Designing a minibinder for an AraC family transcriptional regulator

The target is an AraC family transcriptional regulator from Pseudomonadota.

Target sequence: MKQQVRRVVARREPAPRSERYPDYQDVPRVMTVLVRDQATGEYNEPHVHRHGQLLYASNGVMRVATERGLWILPPKRALWIPSGVTHDQLMLSAVRMRSIYIEPQVCAGLGDHCKVLEIPGLLRELILALADQPIEYPQEGRNAHIVALILSELQAARTLPIEVPWPVDRRLVTVCEAILQDPGQDHSIGYWADRVGASSRTLIRLFVNETGLNFRHWLQQVRLATAIDRLDKGQSVGVIARDLGYASQSAFSAMFRRVMGESPREFLVRD

Starting binder: MPDFPAGASEEDFAIFVRASEALYDGDPDGGELIEEAASFSEEQLDAMLIFQFDQPVDLTIEEFLEAYRAAR

Co-folded model of the target and the binder:
């Protein structure tokens, strides 16, 4: 009873405030790097701050949810979270977090919506170099150049199209959570409708209205995020394609190229 | 077997599939097609979405049309 009541209340967004990690945000620096290691299953409850945030993990997988969507964030990628966006975090594995807080007035070129950014080697090393400094690092010389290059690299960073919009209807949440646990299973709308006590028509209509995607495209986003994580772990394209329910490796590669702009093999070479 | 309402023609399904792919891809030239698809009734859209839900995720547009044709 008490845990279920807390979960229902926790779905309400808290009032905006600079509550989490104020030591990294309430300092006279245009950006700071939060260094934190978190265990599998750890949950950072919904919070908000005036700084823009680049939520970056050098290792591990996170689920990040906002009012407007959910991201399965693969390792070596980052989520840009604009100023004032309420978000939570669930650690799907052990996570080495290296988040950047950026003053809002400096965020102009980074955009006003959440997006996943690829973090290439130069940007990664710049982030880590700043992370090795005190929170109130000397602002002249080396650190000035590091900060300027981080901002330049973020504005040029490639966006990965792996947003997973998230519903609010409890029946849809049940379906979407089950699919995230096993995204390769392929069940009919009738199966899901029976499981949550709805008609197929009701469920399909709610799905589109609440996520903004038809189910097929929504499932492609989930499977794409899963595929990127498994590619990073060295699993073969053929195994990934089969386990995610694609008829062949070339069907999977065609989907991957259409959405990502490059084949799975090309994606791996960059890493 | 998928259930279709009367009046969801093969041509309507072709417009629906192409519009939904243009919308998903963010195709800047897809606006006319997307606007044409917006004229479908809720019953037509429900039926086409249910049919699409039950198909393999990796079908091309031509394969969707073939599956739709075969199911009629």
């Amino acid at each position: 009873m008490k845990q279920q009541v807390r979960r229902v209340v926790a779905r309400r967004e808290p009032a905006p405030r600079s509550e989490r990690y104020p030591d990294y945000q309430d300092v006279p620096r245009v950006m700071t790097v939060l260094v934190r290691d978190q265990a599998t299953g750890e949950y950072n409850e919904p919070h908000v701050h005036r700084h823009g945030q680049l939520l970056y993990a050098s290792n591990g997988v996170m689920r990040v949810a906002t009012e407007r969507g959910l991201w399965i964030l693969p390792p070596k990628r980052a989520l840009w979270i604009p100023s004032g966006v309420t978000h939570d975090q669930l650690m799907l594995s052990a996570v080495r977090m290296r988040s950047i807080y950026i003053e809002p007035q400096v965020c102009a070129g980074l955009g006003d919506h959440c997006k996943v950014l690829e973090i290439p080697g130069l940007l990664r090393e710049l982030i880590l170099a700043l992370a090795d400094q005190p929170i109130e690092y000397p602002q002249e010389g080396r650190n000035a150049h590091i900060v300027a290059l981080i901002l330049s690299e973020l504005q040029a960073a490639r966006t990965l199209p792996i947003e997973v919009p998230w519903p609010v209807d409890r029946r849809l949440v049940t379906v979407c959570e089950a699919i995230l646990q096993d995204p390769g299973q392929d069940h009919s709308i009738g199966y899901w409708a029976d499981r949550v006590g709805a008609s197929s028509r009701t469920l399909i209509r709610l799905f589109v209205n609440e996520t903004g995607l038809n189910f097929r495209h929504w499932l492609q986003q989930v499977r794409l995020a899963t595929a990127i994580d498994r590619l990073d772990k060295g699993q073969s394209v053929g195994v990934i394609a089969r386990d995610l329910g694609y008829a062949s490796q070339s069907a999977f590669s065609a989907m991957f190229r259409r959405v990502m702009g490059e084949s799975p093999r090309e994606f791996l070479v960059r890493d | 077997m998928p259930d279709f309402p009367a009046g969801a023609s093969e041509e309507d399904f072709a417009i629906f599939v192409r519009a939904s792919e243009a919308l998903y891809d963010g195709d800047p030239d897809g606006g006319e097609l997307i606007e044409e698809a917006a004229s479908f009734s809720e019953e037509q859209l429900d039926a086409m979405l249910i049919f699409q839900f039950d198909q393999p995720v990796d079908l091309t547009i031509e394969e969707f049309l073939e599956a739709y044709r075969a199911a009629r």

All structures and outcomes here are computed predictions of the interface, and none has been tested by experiment.

1. What happens when the binder's third helix takes Leu49Arg and Gln52Glu? Predicted affinity increases, and the mutant becomes the current lead. Arg49 lies against the target's Ile204 and Val208 as leucine did, its long stem offering a similar nonpolar surface. Glu52 keeps glutamine's hydrogen bond to target Asn214 and brings a negative charge beside Arg216, which may be favorable. Binder Ser20 also gains a hydrogen bond to Asn214. Neither mutation can be credited alone.

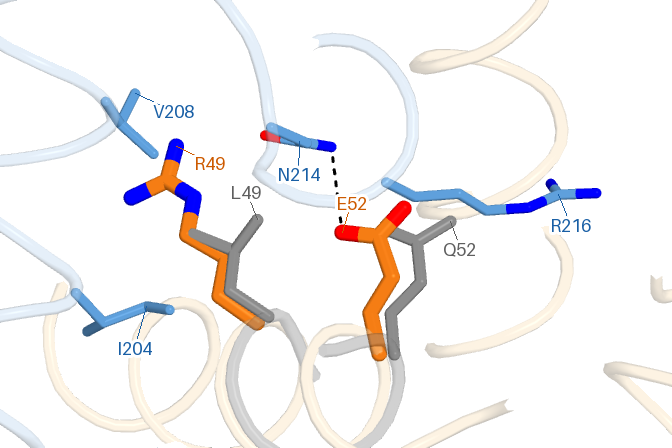
Leu49Arg and Gln52Glu beside target Ile204, Val208, Asn214 and Arg216, with old side chains gray, new ones orange and target residues blue. Here and below, any dashes link polar atoms that lie close in one sampled model; the text counts only contacts that most of the models share.

2. How does the binder respond to Ser20Asp in helix 1 and Phe53Trp in helix 3? This mutant outperforms the current lead in silico and replaces it. Phe53 sat among the target's Ile189, Trp192, Ile204 and Phe215. Tryptophan keeps these neighbors, reaches Phe207 and hydrogen-bonds to the backbone of His187, suggesting that the pocket suits a larger ring with a donor. Asp20 retains the bond to target Asn214 and adds contact with His217, so it may also contribute. Binder Arg49 takes over from Glu52 in bonding to Asn214.

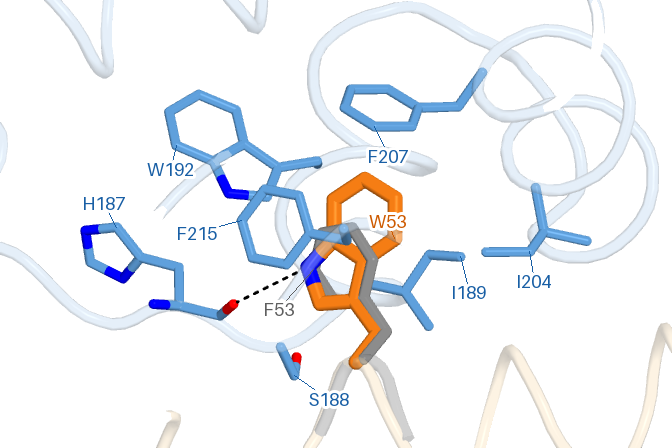
Phe53Trp among target His187, Ile189, Trp192, Ile204, Phe207 and Phe215.

3. What do Arg49His and Glu52Lys do to helix 3? Predicted affinity decreases sharply. The shorter His49 still meets the target's Ile204 but loses Val208 and the hydrogen bond to Asn214. Where Glu52 rested against target Arg216, lysine only grazes the surface, plausibly because the two positive charges repel.

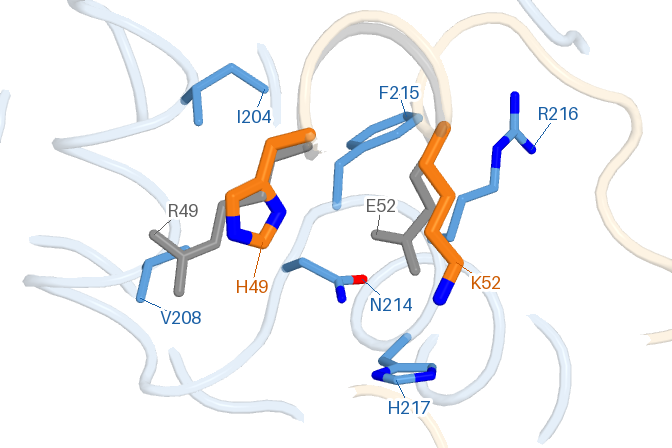
Arg49His and Glu52Lys near target Ile204, Val208, Asn214 and Arg216.

4. And if the same helix receives Ile50Arg and Glu52Asp? The mutant underperforms badly in silico, and its position on the target cannot be predicted reliably. In the current lead, Ile50 nestles against the target's Ile189, Ser200 and Ile204, a largely nonpolar patch that could be a poor home for a charge. Aspartate keeps the charge of Glu52 but has less reach toward target Arg216. Either could be responsible.

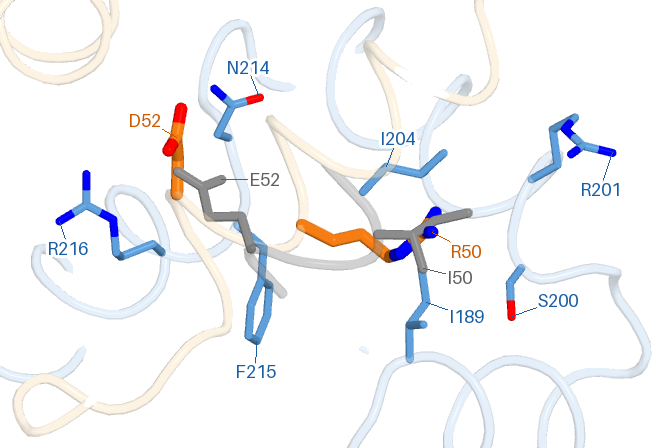
Ile50Arg and Glu52Asp, overlaid on the earlier design's pose, near target Ile189, Ser200, Ile204 and Arg216.

5. What follows from Asp46Leu and Asp54Met, both in helix 3? There is a large decrease in predicted affinity, and no dependable model of the complex. Binder Asp46 forms salt bridges with the target's Arg201 and Arg205, while Asp54 touches Ser188 and hydrogen-bonds to the backbone of Ile189. Leucine cannot make salt bridges and methionine is a poor hydrogen-bond partner, so lost polar pairing is a likely cause.

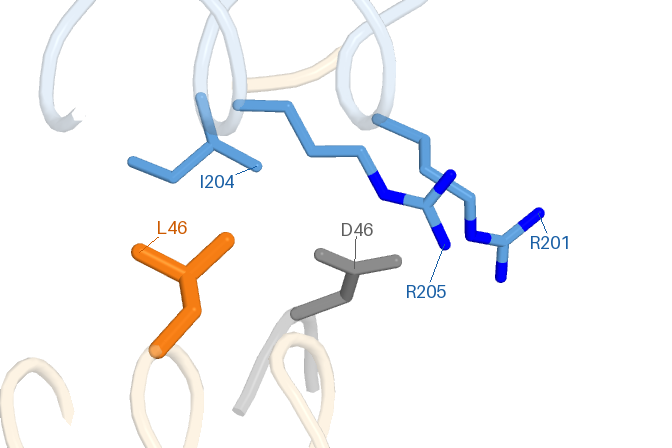
Asp46Leu, overlaid on the earlier design's pose, beside target Arg201, Ile204 and Arg205.

6. Suppose an aromatic ring enters helix 1 and another leaves helix 3, with Asp20Phe and Trp53Asn? This mutant falls far below the current lead in silico, again with an uncertain placement. Asparagine is probably too small and polar to fill the target pocket that holds Trp53. Phenylalanine, meanwhile, cannot make the hydrogen bond that Asp20 forms with target Asn214.

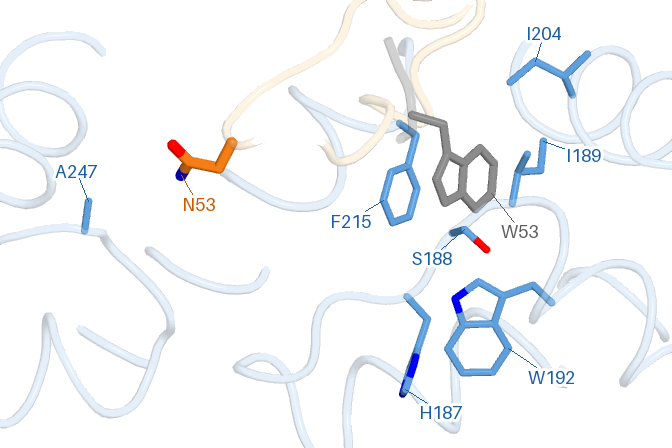
Trp53Asn, overlaid on the earlier design's pose, among target Ile189, Trp192, Ile204 and Phe215.

7. What comes of Glu52Gln together with Val57Leu, in the loop after helix 3? Predicted affinity decreases. Val57 touched the target's Arg216 and Gln220, and leucine extends this to Leu219, Arg223 and Tyr246, so broader contact is no guarantee of improvement. Gln52 hydrogen-bonds to target Asn214, while binder Arg49 loses its hold on that residue. That exchange, or the missing negative charge beside Arg216, may outweigh anything leucine adds.

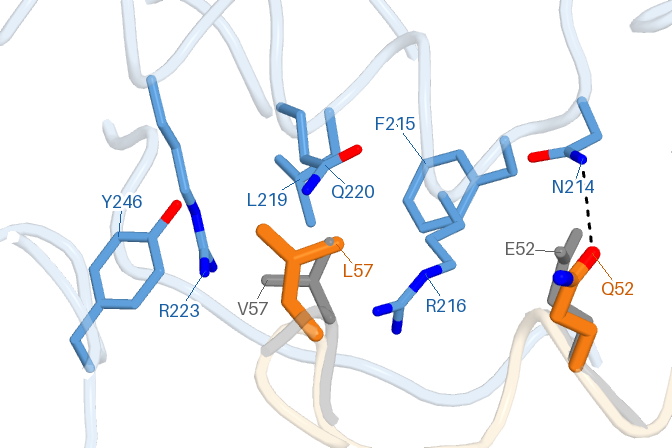
Val57Leu and Glu52Gln with target Asn214, Arg216, Leu219, Gln220, Arg223 and Tyr246.

8. How do two acid-to-amide mutations fare, Glu21Gln in helix 1 and Asp54Asn in helix 3? Predicted affinity increases, and both are carried forward in the current lead. Gln21 trades salt bridges with the target's Arg216 and Arg258 for hydrogen bonds to Arg216 and His217, while staying against Arg258. Asn54 meets target Ser188 and the Ile189 backbone just as aspartate did. Perhaps amides satisfy these partners at a lower cost in shedding water, though their separate effects are unknown.

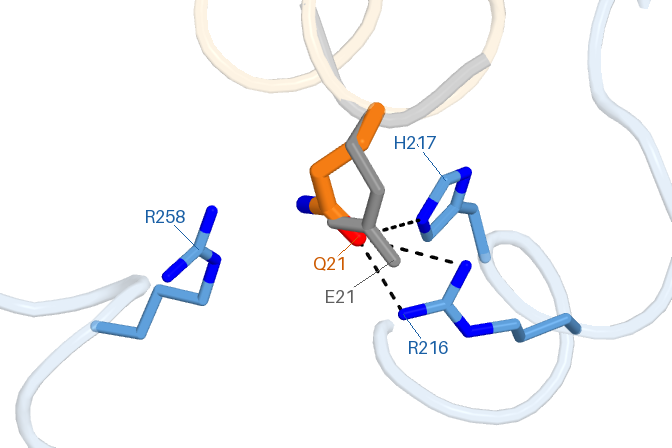
Glu21Gln beside target Arg216, His217 and Arg258.

9. What is the effect of Phe16Tyr and Tyr24His in helix 1? The mutant underperforms in silico. Tyr16 gains a hydrogen bond to target Asn214, which phenylalanine only brushed, and binder Asp20 and Glu52 form salt bridges with target Arg216. However, Tyr24 lay against the target's His217, Gln221 and Val259 and hydrogen-bonded to Gln221, whereas histidine reaches only His217. The smaller ring seems to give up more than the new bonds return.

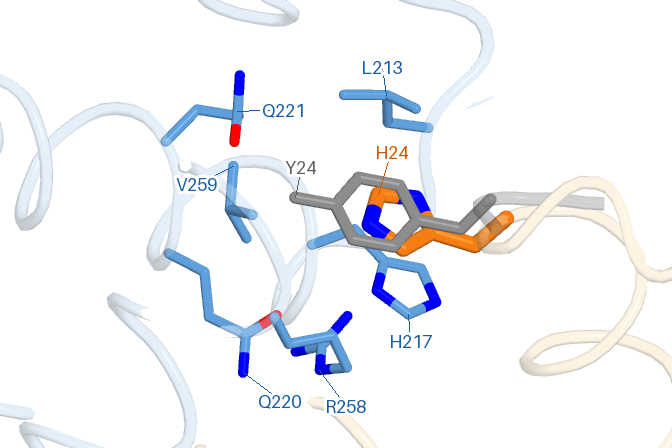
Tyr24His near target His217, Gln221 and Val259.

10. What about Arg49His paired with Phe64Val in helix 4? A steep decrease in predicted affinity follows. His49 keeps the target's Ile204 and Val208 but loses Asn214, which binder Glu52 now bonds to instead. Valine scarcely reaches target Arg216, against which Phe64 rested, and binder Gln21 also loses its bond to that arginine. Both new side chains may be too short.

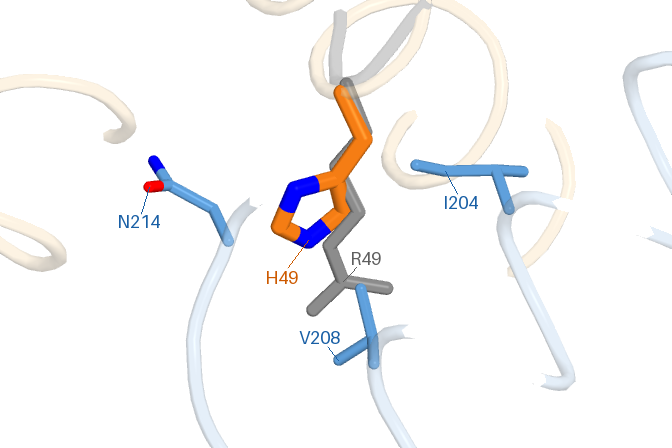
Arg49His beside target Ile204, Val208 and Asn214.

11. Where do Gln21Trp in helix 1 and Glu52Ile in helix 3 take the design? It underperforms by a wide margin in silico. Trp21 leans on the target's Arg216 and Arg258 without glutamine's hydrogen bonds, and Ile52 meets Arg216 without a complementary charge. Binder Tyr24 also loses its packing against target Gln221 and Val259, and binder Arg49 loses its bond to Asn214. Nonpolar bulk appears a poor substitute for polar pairing here.

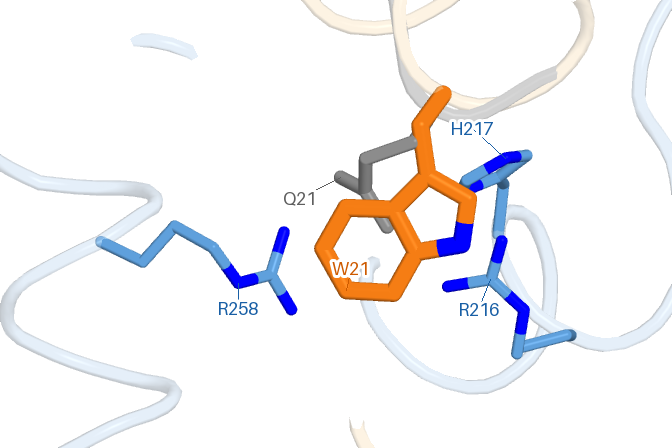
Gln21Trp near target Arg216, His217 and Arg258.

12. What results from Gly31Glu in helix 2 and Phe64Leu in helix 4? The mutant outperforms the current lead in silico and takes its place. The contacts do not explain this: binder position 31 has no lasting contact with the target either way, and Leu64 rests against target Arg216 as phenylalanine did. Glutamate may steady the helix better than glycine, and leucine evidently retains the reach that valine lacked.

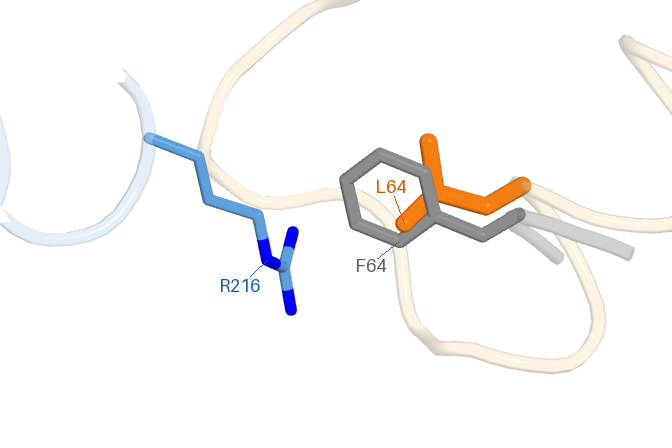
Phe64Leu beside target Arg216.

13. How does the binder take Glu42Tyr in helix 3 and Val57Ile in the following loop? Predicted affinity decreases greatly, and the models offer no trustworthy arrangement of the pair. Tyrosine cannot reproduce the salt bridge between binder Glu42 and target Arg205. Val57 sits against the target's Arg216 and Leu219, with its backbone hydrogen-bonded to Arg216, and isoleucine might disturb that fit. The two effects cannot be separated.

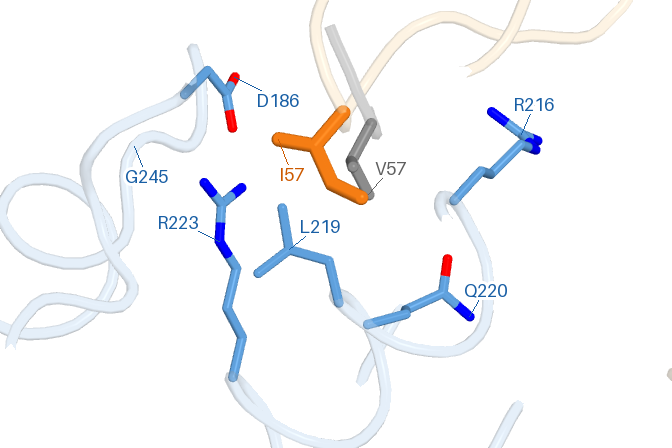
Val57Ile, overlaid on the earlier design's pose, near target Arg216, Leu219 and Gln220.

14. What if helix 1 carries Asp20Leu and Tyr24His? In silico, the mutant trails the current lead by a long way. Leu20 still touches target Asn214 but lacks aspartate's hydrogen bonds to it and to His217. His24 again keeps His217 while losing Gln221, and binder Arg49 lets go of Asn214. The polar network around Asn214 seems to come apart.

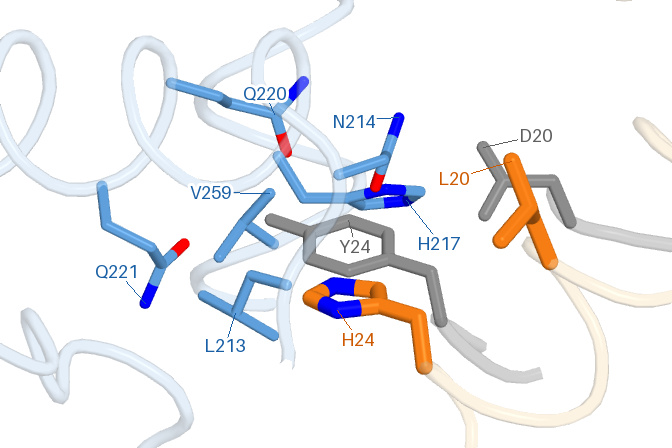
Tyr24His and Asp20Leu near target Asn214, His217 and Gln221.

15. What do Asp46Glu and Arg49His bring to helix 3? Predicted affinity decreases. Glu46 keeps the salt bridge to target Arg201 and touches Ile204, but the bridge to Arg205 disappears, as does the one from binder Glu42. His49 retains arginine's target neighbors without its hydrogen bond to Asn214, which passes to binder Glu52. Side-chain length may matter at position 46 even when charge is preserved, although His49 could also account for the decline.

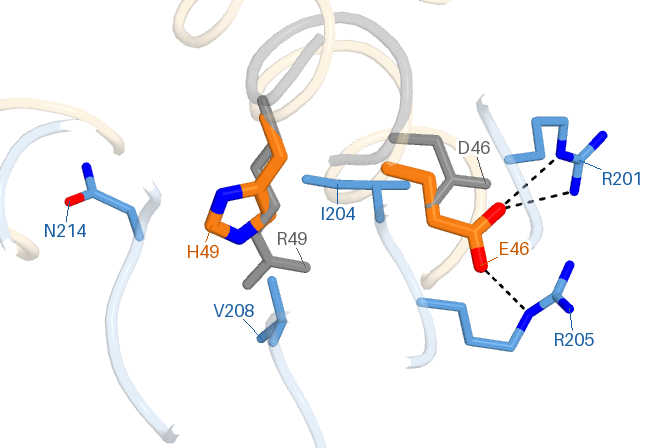
Arg49His and Asp46Glu with target Arg201, Ile204, Arg205, Val208 and Asn214.

16. What is the result of Tyr24Trp in helix 1 with Trp53Asp in helix 3? The mutant underperforms heavily in silico. Trp24 keeps the target's His217 and Gln221, adds Leu213 and shifts the hydrogen bond from Gln221 to Gln220. Asp53 touches target Ile189 and Phe215 and forms a backbone hydrogen bond with Ile189, but loses Trp192, Ile204, Phe207 and the bond to His187. A small charged group in this hydrophobic pocket is the likelier cause, consistent with the Trp53Asn mutant.

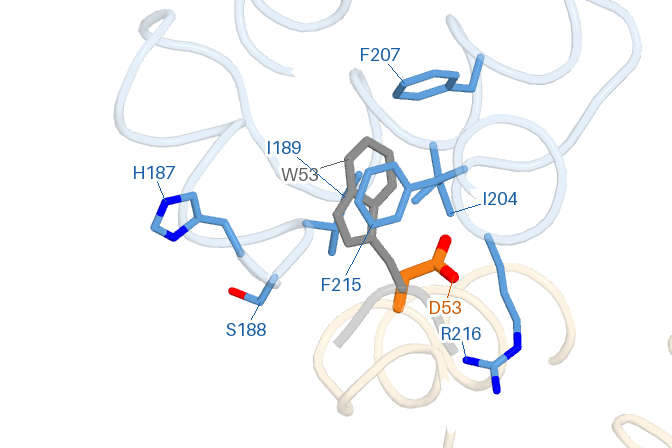
Trp53Asp among target His187, Ile189, Ile204, Phe207 and Phe215.

The best design overall is mutant 12, which carries Ser20Asp, Glu21Gln, Gly31Glu, Leu49Arg, Gln52Glu, Phe53Trp, Asp54Asn and Phe64Leu. It far outperforms the starting binder in silico, and its interface is predicted with confidence.

Final binder: MPDFPAGASEEDFAIFVRADQALYDGDPDGEELIEEAASFSEEQLDAMRIFEWNQPVDLTIEELLEAYRAAR

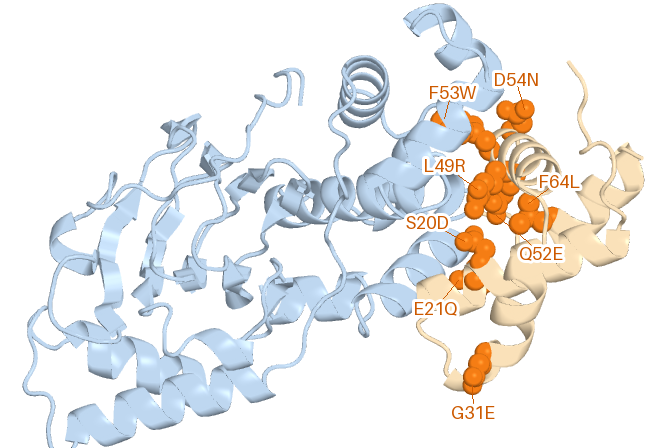
The whole final complex, with the target pale blue, the binder pale orange and the side chains that differ from the start shown as orange spheres.

So what does this target want? Since mutations came in pairs, preferences at single positions remain inferences. The predictions favor a hydrophobic anchor on the binder's third helix: tryptophan at 53 in the target pocket formed by Ile189, Trp192, Ile204, Phe207 and Phe215, with isoleucine at 50 alongside. Around it, they favor binder Glu42 and Asp46 facing the target's Arg201 and Arg205, and Asn54 bonding to the Ile189 backbone. Binder Arg49 serves twice, covering target Ile204 and Val208 while bonding to Asn214.

From helix 1, the models prefer Asp20 and Gln21 as polar partners for the target's Asn214 and His217, and Tyr24 reaching Gln221. Target Arg216 is best surrounded by the binder's Glu52, Val57 and Leu64. The predictions argue against small polar residues at binder position 53, histidine at 24 or 49, a positive charge at 50 or 52, and nonpolar replacements for the side chains that make these hydrogen bonds and salt bridges.